How does a binder hold on to a surface crowded with negative charge? The site considered here, on a bacterial GNAT family acetyltransferase, is largely helical and rich in glutamate and aspartate, with a few nonpolar side chains among and beside them. Carboxylates are comfortable in water, so a binder that covers them has to make up for the water it displaces.

Target sequence: MIDKDKFHMFNYIKKEEYTGSMEGMRYMLRKKEGEEVRLEAVIWPEPYGYGATPEQKKQRMEFDFSARGLEEAVDWMNEQYVEQRDLWGVIK

The binder is a nanobody of 119 residues, starting as: EVQLVESGGGLVQPGGSLTLSCAASGSSFSSLRLAWYRQAPGKKRELVAGISSSGRTNYMDSVKGRFTISRDNAKNSVYLQMNSLRAEDTAVYYCAALEKVGDDYVLYWGQGTLVTVSS

Computed backbone of the complex, before any changes:
Amino acid sequence: MIDKDKFHMFNYIKKEEYTGSMEGMRYMLRKKEGEEVRLEAVIWPEPYGYGATPEQKKQRMEFDFSARGLEEAVDWMNEQYVEQRDLWGVIK
Amino acid sequence: EVQLVESGGGLVQPGGSLTLSCAASGSSFSSLRLAWYRQAPGKKRELVAGISSSGRTNYMDSVKGRFTISRDNAKNSVYLQMNSLRAEDTAVYYCAALEKVGDDYVLYWGQGTLVTVSS
Repeated sequence: MIDKDKFHMFNYIKKEEYTGSMEGMRYMLRKKEGEEVRLEAVIWPEPYGYGATPEQKKQRMEFDFSARGLEEAVDWMNEQYVEQRDLWGVIK
Repeated sequence: EVQLVESGGGLVQPGGSLTLSCAASGSSFSSLRLAWYRQAPGKKRELVAGISSSGRTNYMDSVKGRFTISRDNAKNSVYLQMNSLRAEDTAVYYCAALEKVGDDYVLYWGQGTLVTVSS
């Protein structure tokens, strides 16, 4: 499951896209500019990085750009990891 | 372990409204993330709306402005108010709960309640 030090992760995301993976699920957390600044979470199955993965394989959700929004984004990603486990590959 | 029981499904005309309810038991409700999913025949199950333990909500694009998820921690219940219903909203609706157990997450499901939007 995705674990985080939310304070340090959020400070990183203010400046850079944060990417990672969890047993076949790749993810990105980023600042999304617009009429207001949002936090965007993107998930997709391995094996490719964000740029090489077709858009139809990506799933996206937006949250408040805040430490609380990051907590909610991590919860959403963990939920999708469990709910869509066949998409992310076999654990056993 | 969390047990979830949905209710409130039925037949409704396009443009109508319906409220789904989900009663939870077995674990501390206030710490759960709750969600409604739906599955139409021949389609993958999809997240409709979610609500965090702090009450923050998220929605799939096609239901924003029409559906509202809410929770009542005193009644251990989560609700989905569905307004301006369309034929494409026809599906079995499932209540789901995400619980953190140690370092893992467990997703619990109800049995589902059928919503049919038809003339």

Residues are numbered sequentially along each chain, without an antibody numbering scheme. Every structure and outcome below is a computer prediction, and none has been confirmed by experiment.

In the starting model, binder R33 forms a salt bridge with target E79, binder R45 with target E83, and binder R56 with target D64 and E72. The CDR3 loop and several framework residues complete the contact. Each variant makes one or more swaps in the working design, which is the best binder so far.

## Variant 1: S54Y

Binder S54, in CDR2, only grazes target E72. Does the S54Y variant retain, exceed or fall short of the predicted binding of the starting design?

Result: It exceeds it and becomes the working design. The tyrosine rests against target R68. Elsewhere, binder L98 meets target D75 and binder Y105 hydrogen-bonds to target K4, while binder R56 loses its salt bridge to E72. The large ring probably reaches surface that serine is too short to cover.

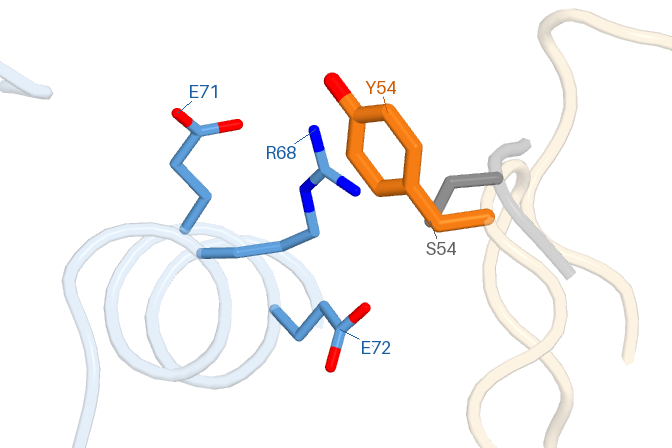
S54Y near target R68, E71 and E72, with the old side chain in gray, the new one in orange and target residues in blue. Each close-up shows one of several predicted models, with close polar atoms joined by dashes; only those that persist from model to model count as bonds in the text.

## Variant 2: S53I and N58D

In CDR2, S53 has no steady contact with the target, and N58 lies against target M61. What do S53I and N58D together do to binding?

Result: They enhance predicted binding, and both are kept. I53 brushes target E71, D58 stays on M61, and binder Y54 now also covers target E71 and E72. Binder R56 comes near the like charge of target R38. A better seated Y54 may explain the gain, but neither swap can be credited alone.

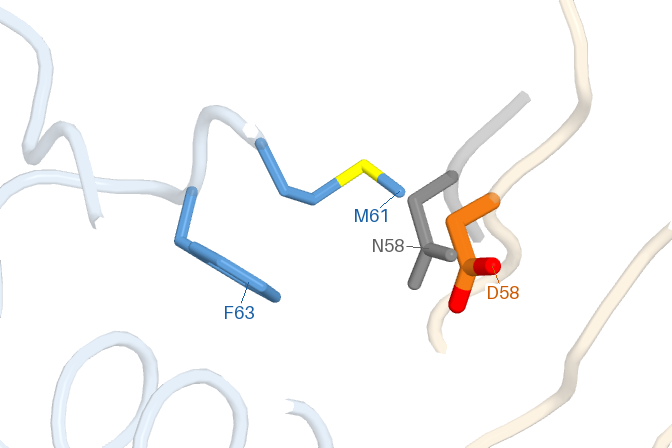
N58D beside target M61 and F63.

## Variant 3: K100E and Y105R

In CDR3, K100 just reaches target K4, while Y105 leans on target M1 and N78 and hydrogen-bonds to D75. Is the pair K100E and Y105R harmful or helpful?

Result: Very harmful, by prediction, and the working design stands. The model cannot place this binder with confidence, so there are no new contacts to read. Losing the tyrosine's packing is a plausible cause, though the charge reversal at 100 may contribute.

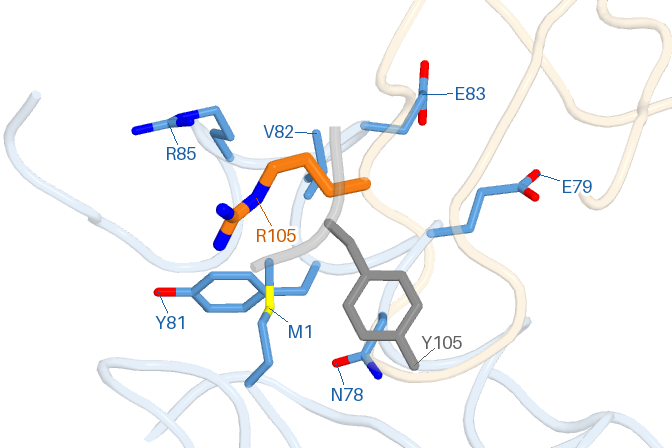
Y105R, laid onto the earlier design's pose, near target residues including M1, N78, E79 and V82.

## Variant 4: G55N

G55 sits in CDR2 without a lasting target contact. Does the G55N variant match, exceed or fall short of the working design?

Result: It roughly matches it in predicted binding and is not adopted. N55 finds no partner either, and binder R56 is no longer close to target R38. The loop seems to accept a side chain here without profiting from it.

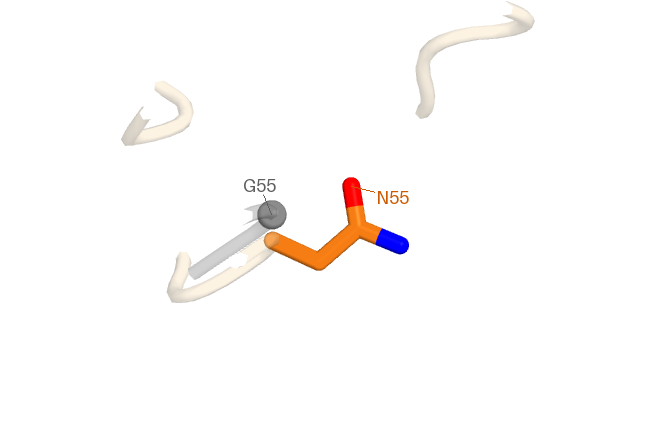
G55N, with no target residue close enough to draw.

## Variant 5: T57A

T57, also in CDR2, makes no steady contact with the target. What does T57A do to binding?

Result: It enhances predicted binding and joins the working design. A57 likewise stays clear of the target, so the contacts do not explain the gain.

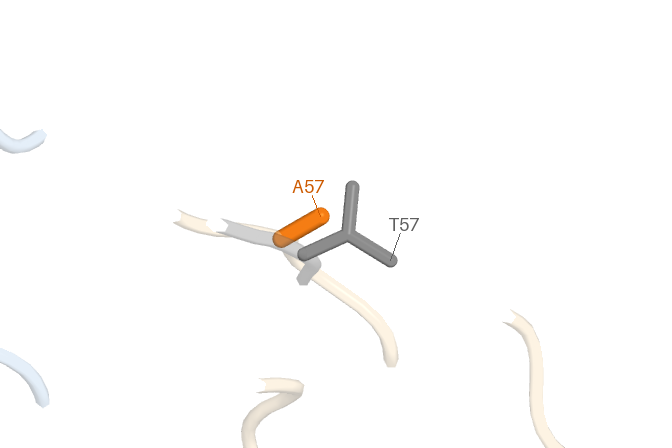
T57A, with no target residue within drawing range.

## Variant 6: V101I

V101 in CDR3 has no regular partner on the target. Is V101I, which adds one carbon, harmful or helpful?

Result: Neither, apparently, as computed binding is about the same, and valine stays. Isoleucine also makes no steady contact, which probably leaves the extra carbon with nothing to do.

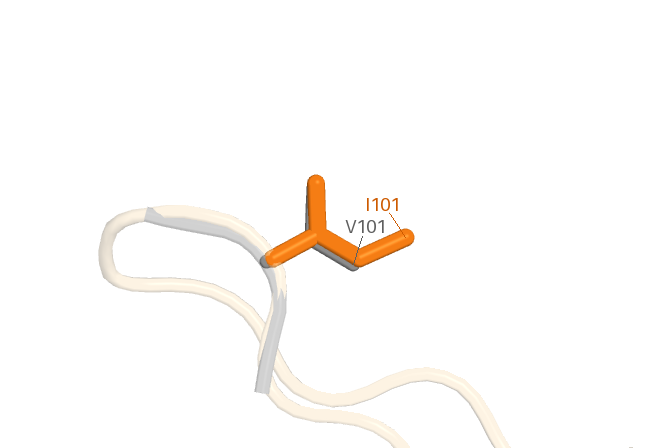
V101I, with no target residue near enough to show.

## Variant 7: S28D, L34M and G55N

S28 and L34 in CDR1 and G55 in CDR2 all lack steady target contacts. Does a variant with S28D, L34M and G55N retain, exceed or fall short of the working design's binding?

Result: It exceeds it in the prediction, and all three swaps carry forward. None of the new residues engages the target, but binder D58 gains contact with target F63 and binder R56 stops resting on target D64. The effect may be indirect, through the shape of the loops. G55N alone made little difference earlier, yet the share of each swap in this combination is unknown.

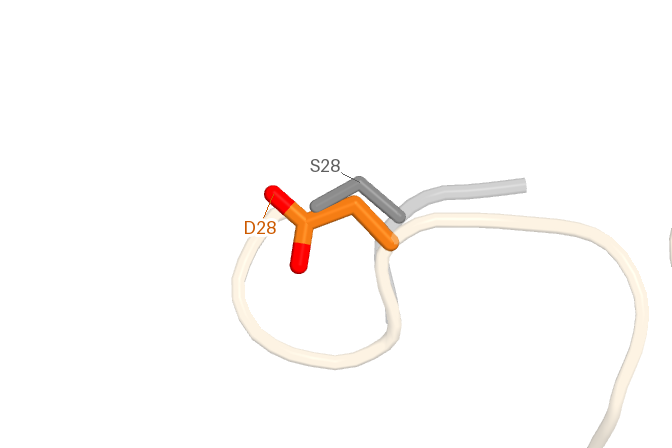
S28D, with no target residue close enough to draw.

## Variant 8: L98N and Y105W

In CDR3, L98 lies against target D75 and E79, and Y105 against target M1 and N78. What do L98N and Y105W do to binding?

Result: They severely impair predicted binding and are dropped. No reliable placement of the binder emerges. Acidic side chains have nonpolar stems, which asparagine may cover less well than leucine, and tryptophan may be too bulky for the tyrosine's place. Either swap, or both, could be responsible.

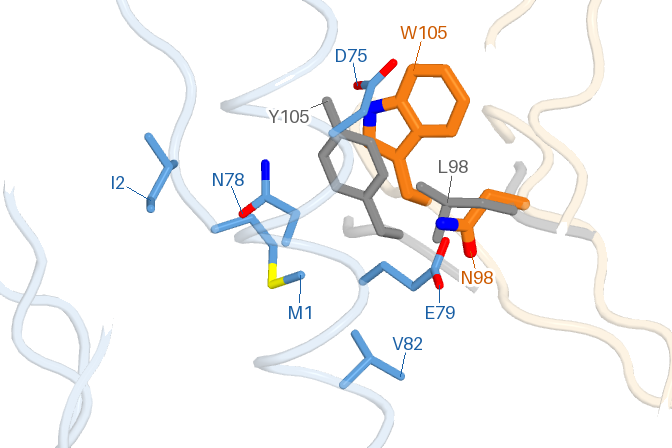
Y105W and L98N, laid onto the earlier design's pose, near target M1, I2, D75, N78, E79 and V82.

## Variant 9: R33F and R56A

R33 in CDR1 lies along target E79 and forms a salt bridge with it. R56 in CDR2 now does the same with target E72. Is the pair R33F and R56A harmful or helpful?

Result: Very harmful, the model suggests, and both arginines stay. The variant has no trustworthy bound position. Removing two positive partners of target glutamates is the likely cause, although their separate costs cannot be read here.

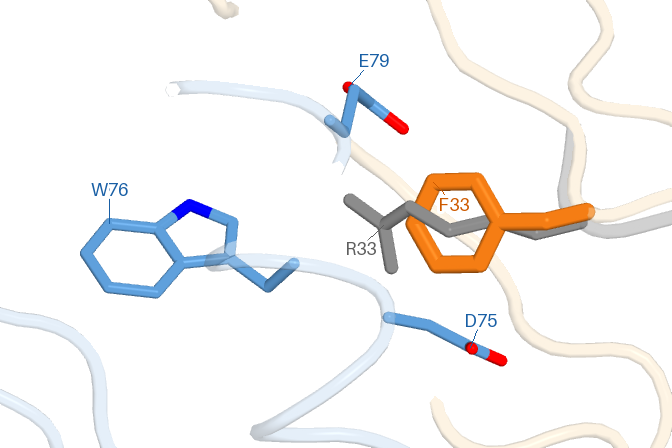
R33F, laid onto the earlier design's pose, near target D75, W76 and E79.

## Variant 10: Y54S, D58N and K100R

Binder Y54 covers target R68, E71 and E72 and hydrogen-bonds to E71. Binder D58 touches target M61 and F63, while K100 has no steady contact. Does a variant with Y54S, D58N and K100R keep, exceed or fall short of the working design's binding?

Result: It is predicted to fall far short and is set aside. S54 only skims E72, N58 touches M61 alone, and R100 finds no partner. Binder L98 also leaves target D75. The missing ring is the natural suspect, but three simultaneous swaps cannot establish that.

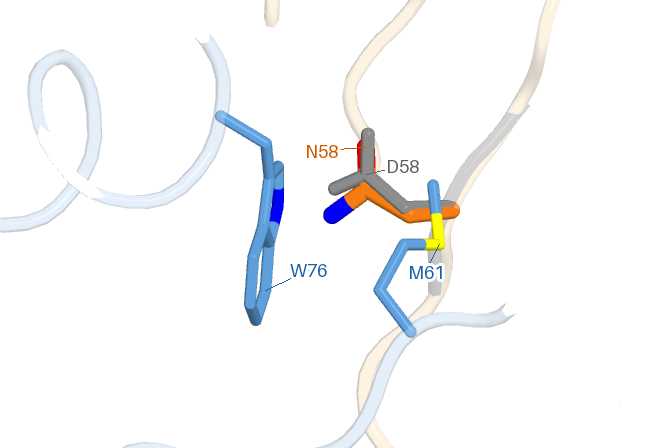
D58N near target M61 and W76, with the old binder laid onto the new pose.

## Variant 11: Y54S

Here the only change is at Y54, the CDR2 residue spanning target R68, E71 and E72. What does Y54S by itself do to binding?

Result: It greatly impairs predicted binding, so tyrosine remains. Serine makes only glancing contact with R68 and E72 and lacks the hydrogen bond to E71. Binder R56 ends up near the positive R68, and binder D58 loses target F63. This swap is enough for a large loss, probably because it uncovers that stretch of helix.

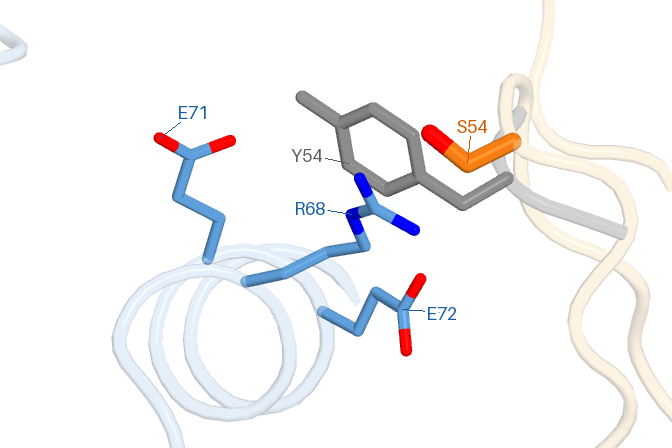
Y54S beside target R68, E71 and E72.

## Variant 12: Y54L

Leucine offers a branched, nonpolar side chain in place of the ring and hydroxyl that meet target R68, E71 and E72. Is Y54L harmful or helpful?

Result: Very harmful to computed binding, and it is not kept. L54 still lies against R68 but loses both glutamates. Nonpolar bulk alone seems insufficient without tyrosine's reach, flat face or hydrogen bond.

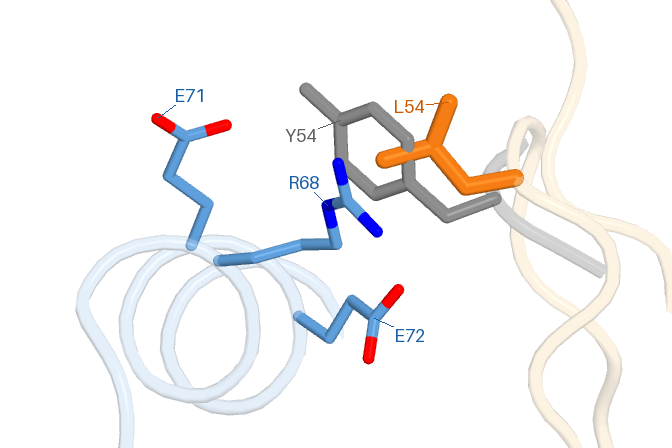
Y54L beside target R68, E71 and E72.

## Variant 13: S52G

S52 in CDR2 sits against target E72 and hydrogen-bonds to it. Does the S52G variant retain, exceed or fall short of the working design's binding?

Result: It falls short in the model, and serine stays. Glycine hardly reaches E72, and binder R56 moves its salt bridge from E72 to target D64. Binder R33 gains contact with target D75 and W76, evidently without making up the loss. The serine hydroxyl may help hold E72 where R56 can pair with it.

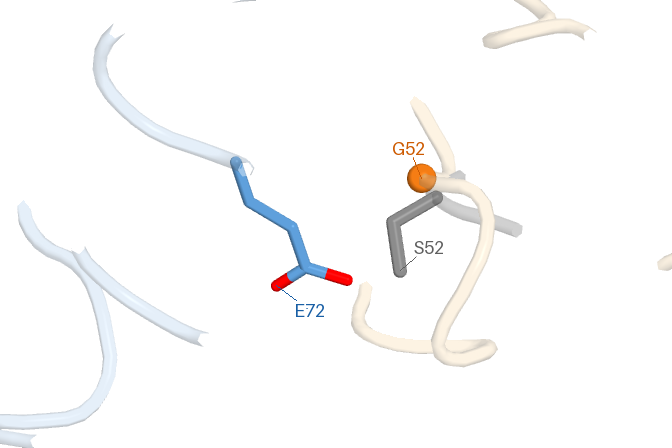
S52G beside target E72.

## Variant 14: L107K

L107 in CDR3 rests on target E79 and E83. What does L107K, which brings a positive charge to these glutamates, do to binding?

Result: It sharply impairs predicted binding and is rejected. The model no longer settles on a convincing complex. In the working design these glutamates already pair with binder R33 and R45, so lysine may crowd like charges together while giving up leucine's nonpolar packing.

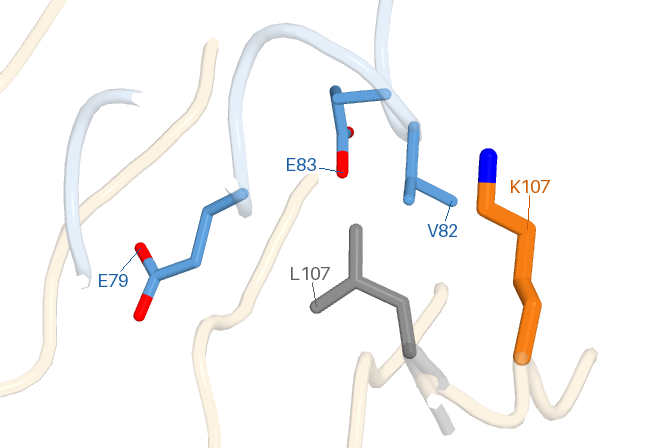
L107K near target E79, V82 and E83.

## Variant 15: R56F, D58N and K100R

Binder R56 forms a salt bridge with target E72, D58 touches target M61 and F63, and K100 has no steady partner. Is the combination of R56F, D58N and K100R harmful or helpful?

Result: Very harmful, according to the prediction, and none is adopted. F56 leans on target R68 instead of E72, N58 keeps both contacts, and R100 approaches the like charge of target K6. Binder R33 loses its packing against target E79, as does binder Y54 against E72. The lost salt bridge is a likely contributor, though it is not isolated here.

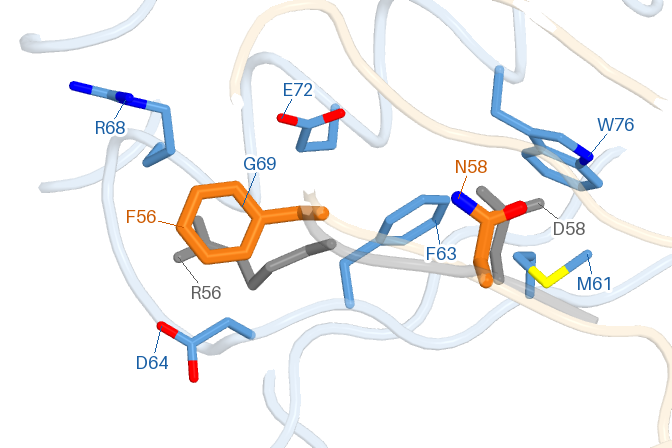
R56F and D58N among target residues including M61, F63, R68 and E72.

## Variant 16: Y54D

Binder Y54 lies across one positive target residue, R68, and two negative ones, E71 and E72. Does the Y54D variant match, exceed or fall short of the working design?

Result: It falls far short in predicted binding and is discarded. Aspartate loses the ring's contacts and puts its negative charge near E72. Repulsion probably adds to the cost of lost packing.

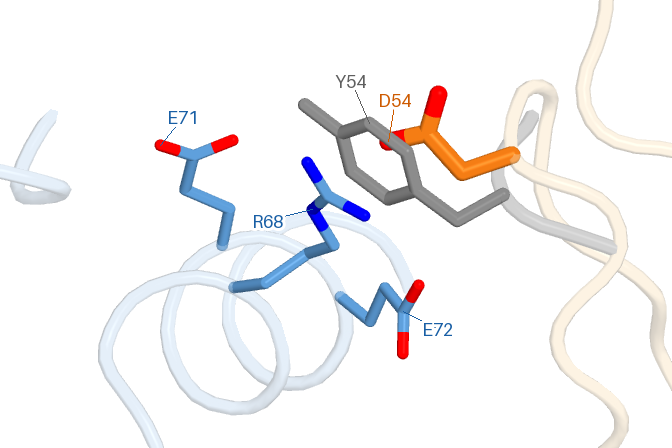
Y54D beside target R68, E71 and E72.

## Variant 17: D58N

D58 in CDR2 touches target M61 and F63. What does D58N, which removes the charge and keeps nearly the same shape, do to binding?

Result: It leaves predicted binding about unchanged, and D58 stays. Asparagine holds M61 and loses F63, so neither the charge nor the F63 contact appears essential. This points toward S53I as the useful swap in variant 2, and away from D58N as the trouble in variants 10 and 15, though the backgrounds differ.

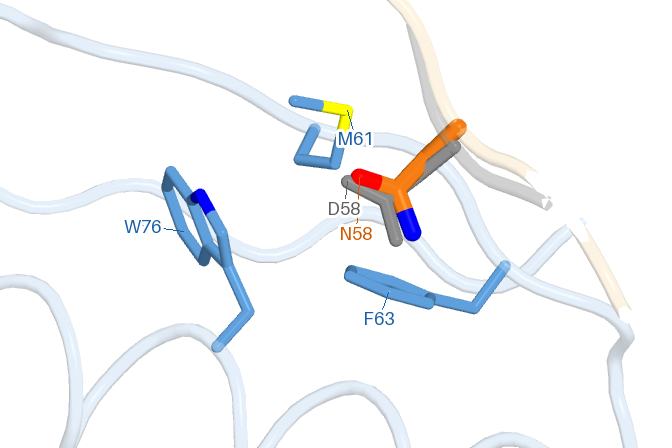
D58N near target M61, F63 and W76.

## Variant 18: R56Q

Binder R56 lies along target E72 and pairs with its charge. Is R56Q, which substitutes a shorter, neutral, polar side chain, harmful or helpful?

Result: Very harmful to modelled binding, so arginine remains. The binder shifts, with Q56 touching target M61 and F63 and hydrogen-bonding to the backbone of target E62. Binder R33 gains a salt bridge with target E83, and framework Y37 trades its hydrogen bonds with target E79 and Q80 for one to the backbone of E83. Arginine's length and charge probably help keep the whole binder in register.

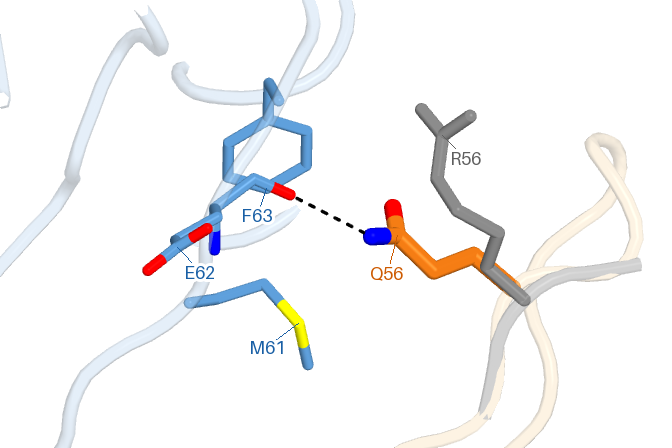
R56Q near target M61, E62 and F63, with the old binder laid onto the new pose.

## Variant 19: Y54Q

Binder Y54 covers target R68, E71 and E72, with a hydrogen bond to E71. Glutamine can also form hydrogen bonds, but has no ring. Does the Y54Q variant retain, exceed or fall short of the working design's binding?

Result: It is predicted to fall far short, and tyrosine is kept. Q54 contacts only R68, binder R56 comes near that same positive residue, and binder D58 loses target F63. A flexible amide apparently cannot span the helix as the rigid ring does.

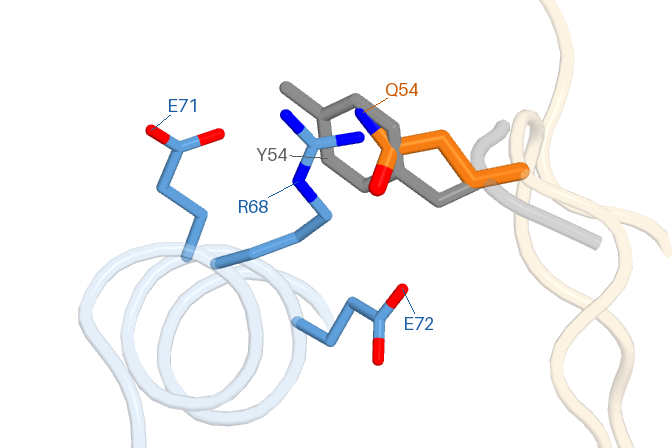
Y54Q beside target R68, E71 and E72.

## What this target wants

The best design is variant 7, which carries S28D, L34M, S53I, S54Y, G55N, T57A and N58D. Its predicted binding is far better than the starting design's, and its interface is modelled with moderate confidence.

Final sequence: EVQLVESGGGLVQPGGSLTLSCAASGSDFSSLRMAWYRQAPGKKRELVAGISIYNRADYMDSVKGRFTISRDNAKNSVYLQMNSLRAEDTAVYYCAALEKVGDDYVLYWGQGTLVTVSS

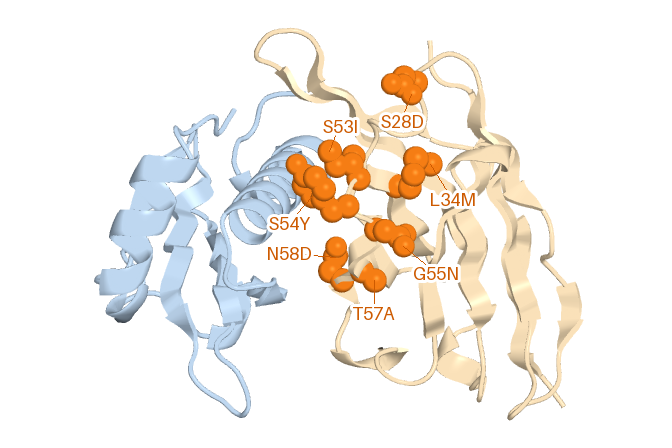
The final complex, with the target in pale blue, the binder in pale orange and side chains that differ from the start as orange spheres.

Around target R68, E71 and E72, the predictions favor three CDR2 residues: tyrosine at 54 for broad packing and a hydrogen bond to E71, serine at 52 for a hydrogen bond to E72, and arginine at 56 for a salt bridge to E72. Single swaps support all three. Serine, leucine, aspartate and glutamine all do far worse at 54, while other aromatic residues are untested. Binder position 58, beside target M61, accepts aspartate or asparagine.

Around target D75, E79 and E83, the predictions favor charge pairing combined with nonpolar cover. On the binder, L107 is strongly preferred to lysine, while the case for R33, L98 and Y105 (which reaches target M1 and N78) rests on paired swaps. Framework Y37, R45 and W109 also contact this region but are never varied.

The changes to avoid, by these predictions, are removing the ring at 54, the hydroxyl at 52 or the arginine at 56, and replacing a packing residue with a positive one merely because the target is acidic. Swaps away from the interface sometimes help, for reasons the contacts do not reveal.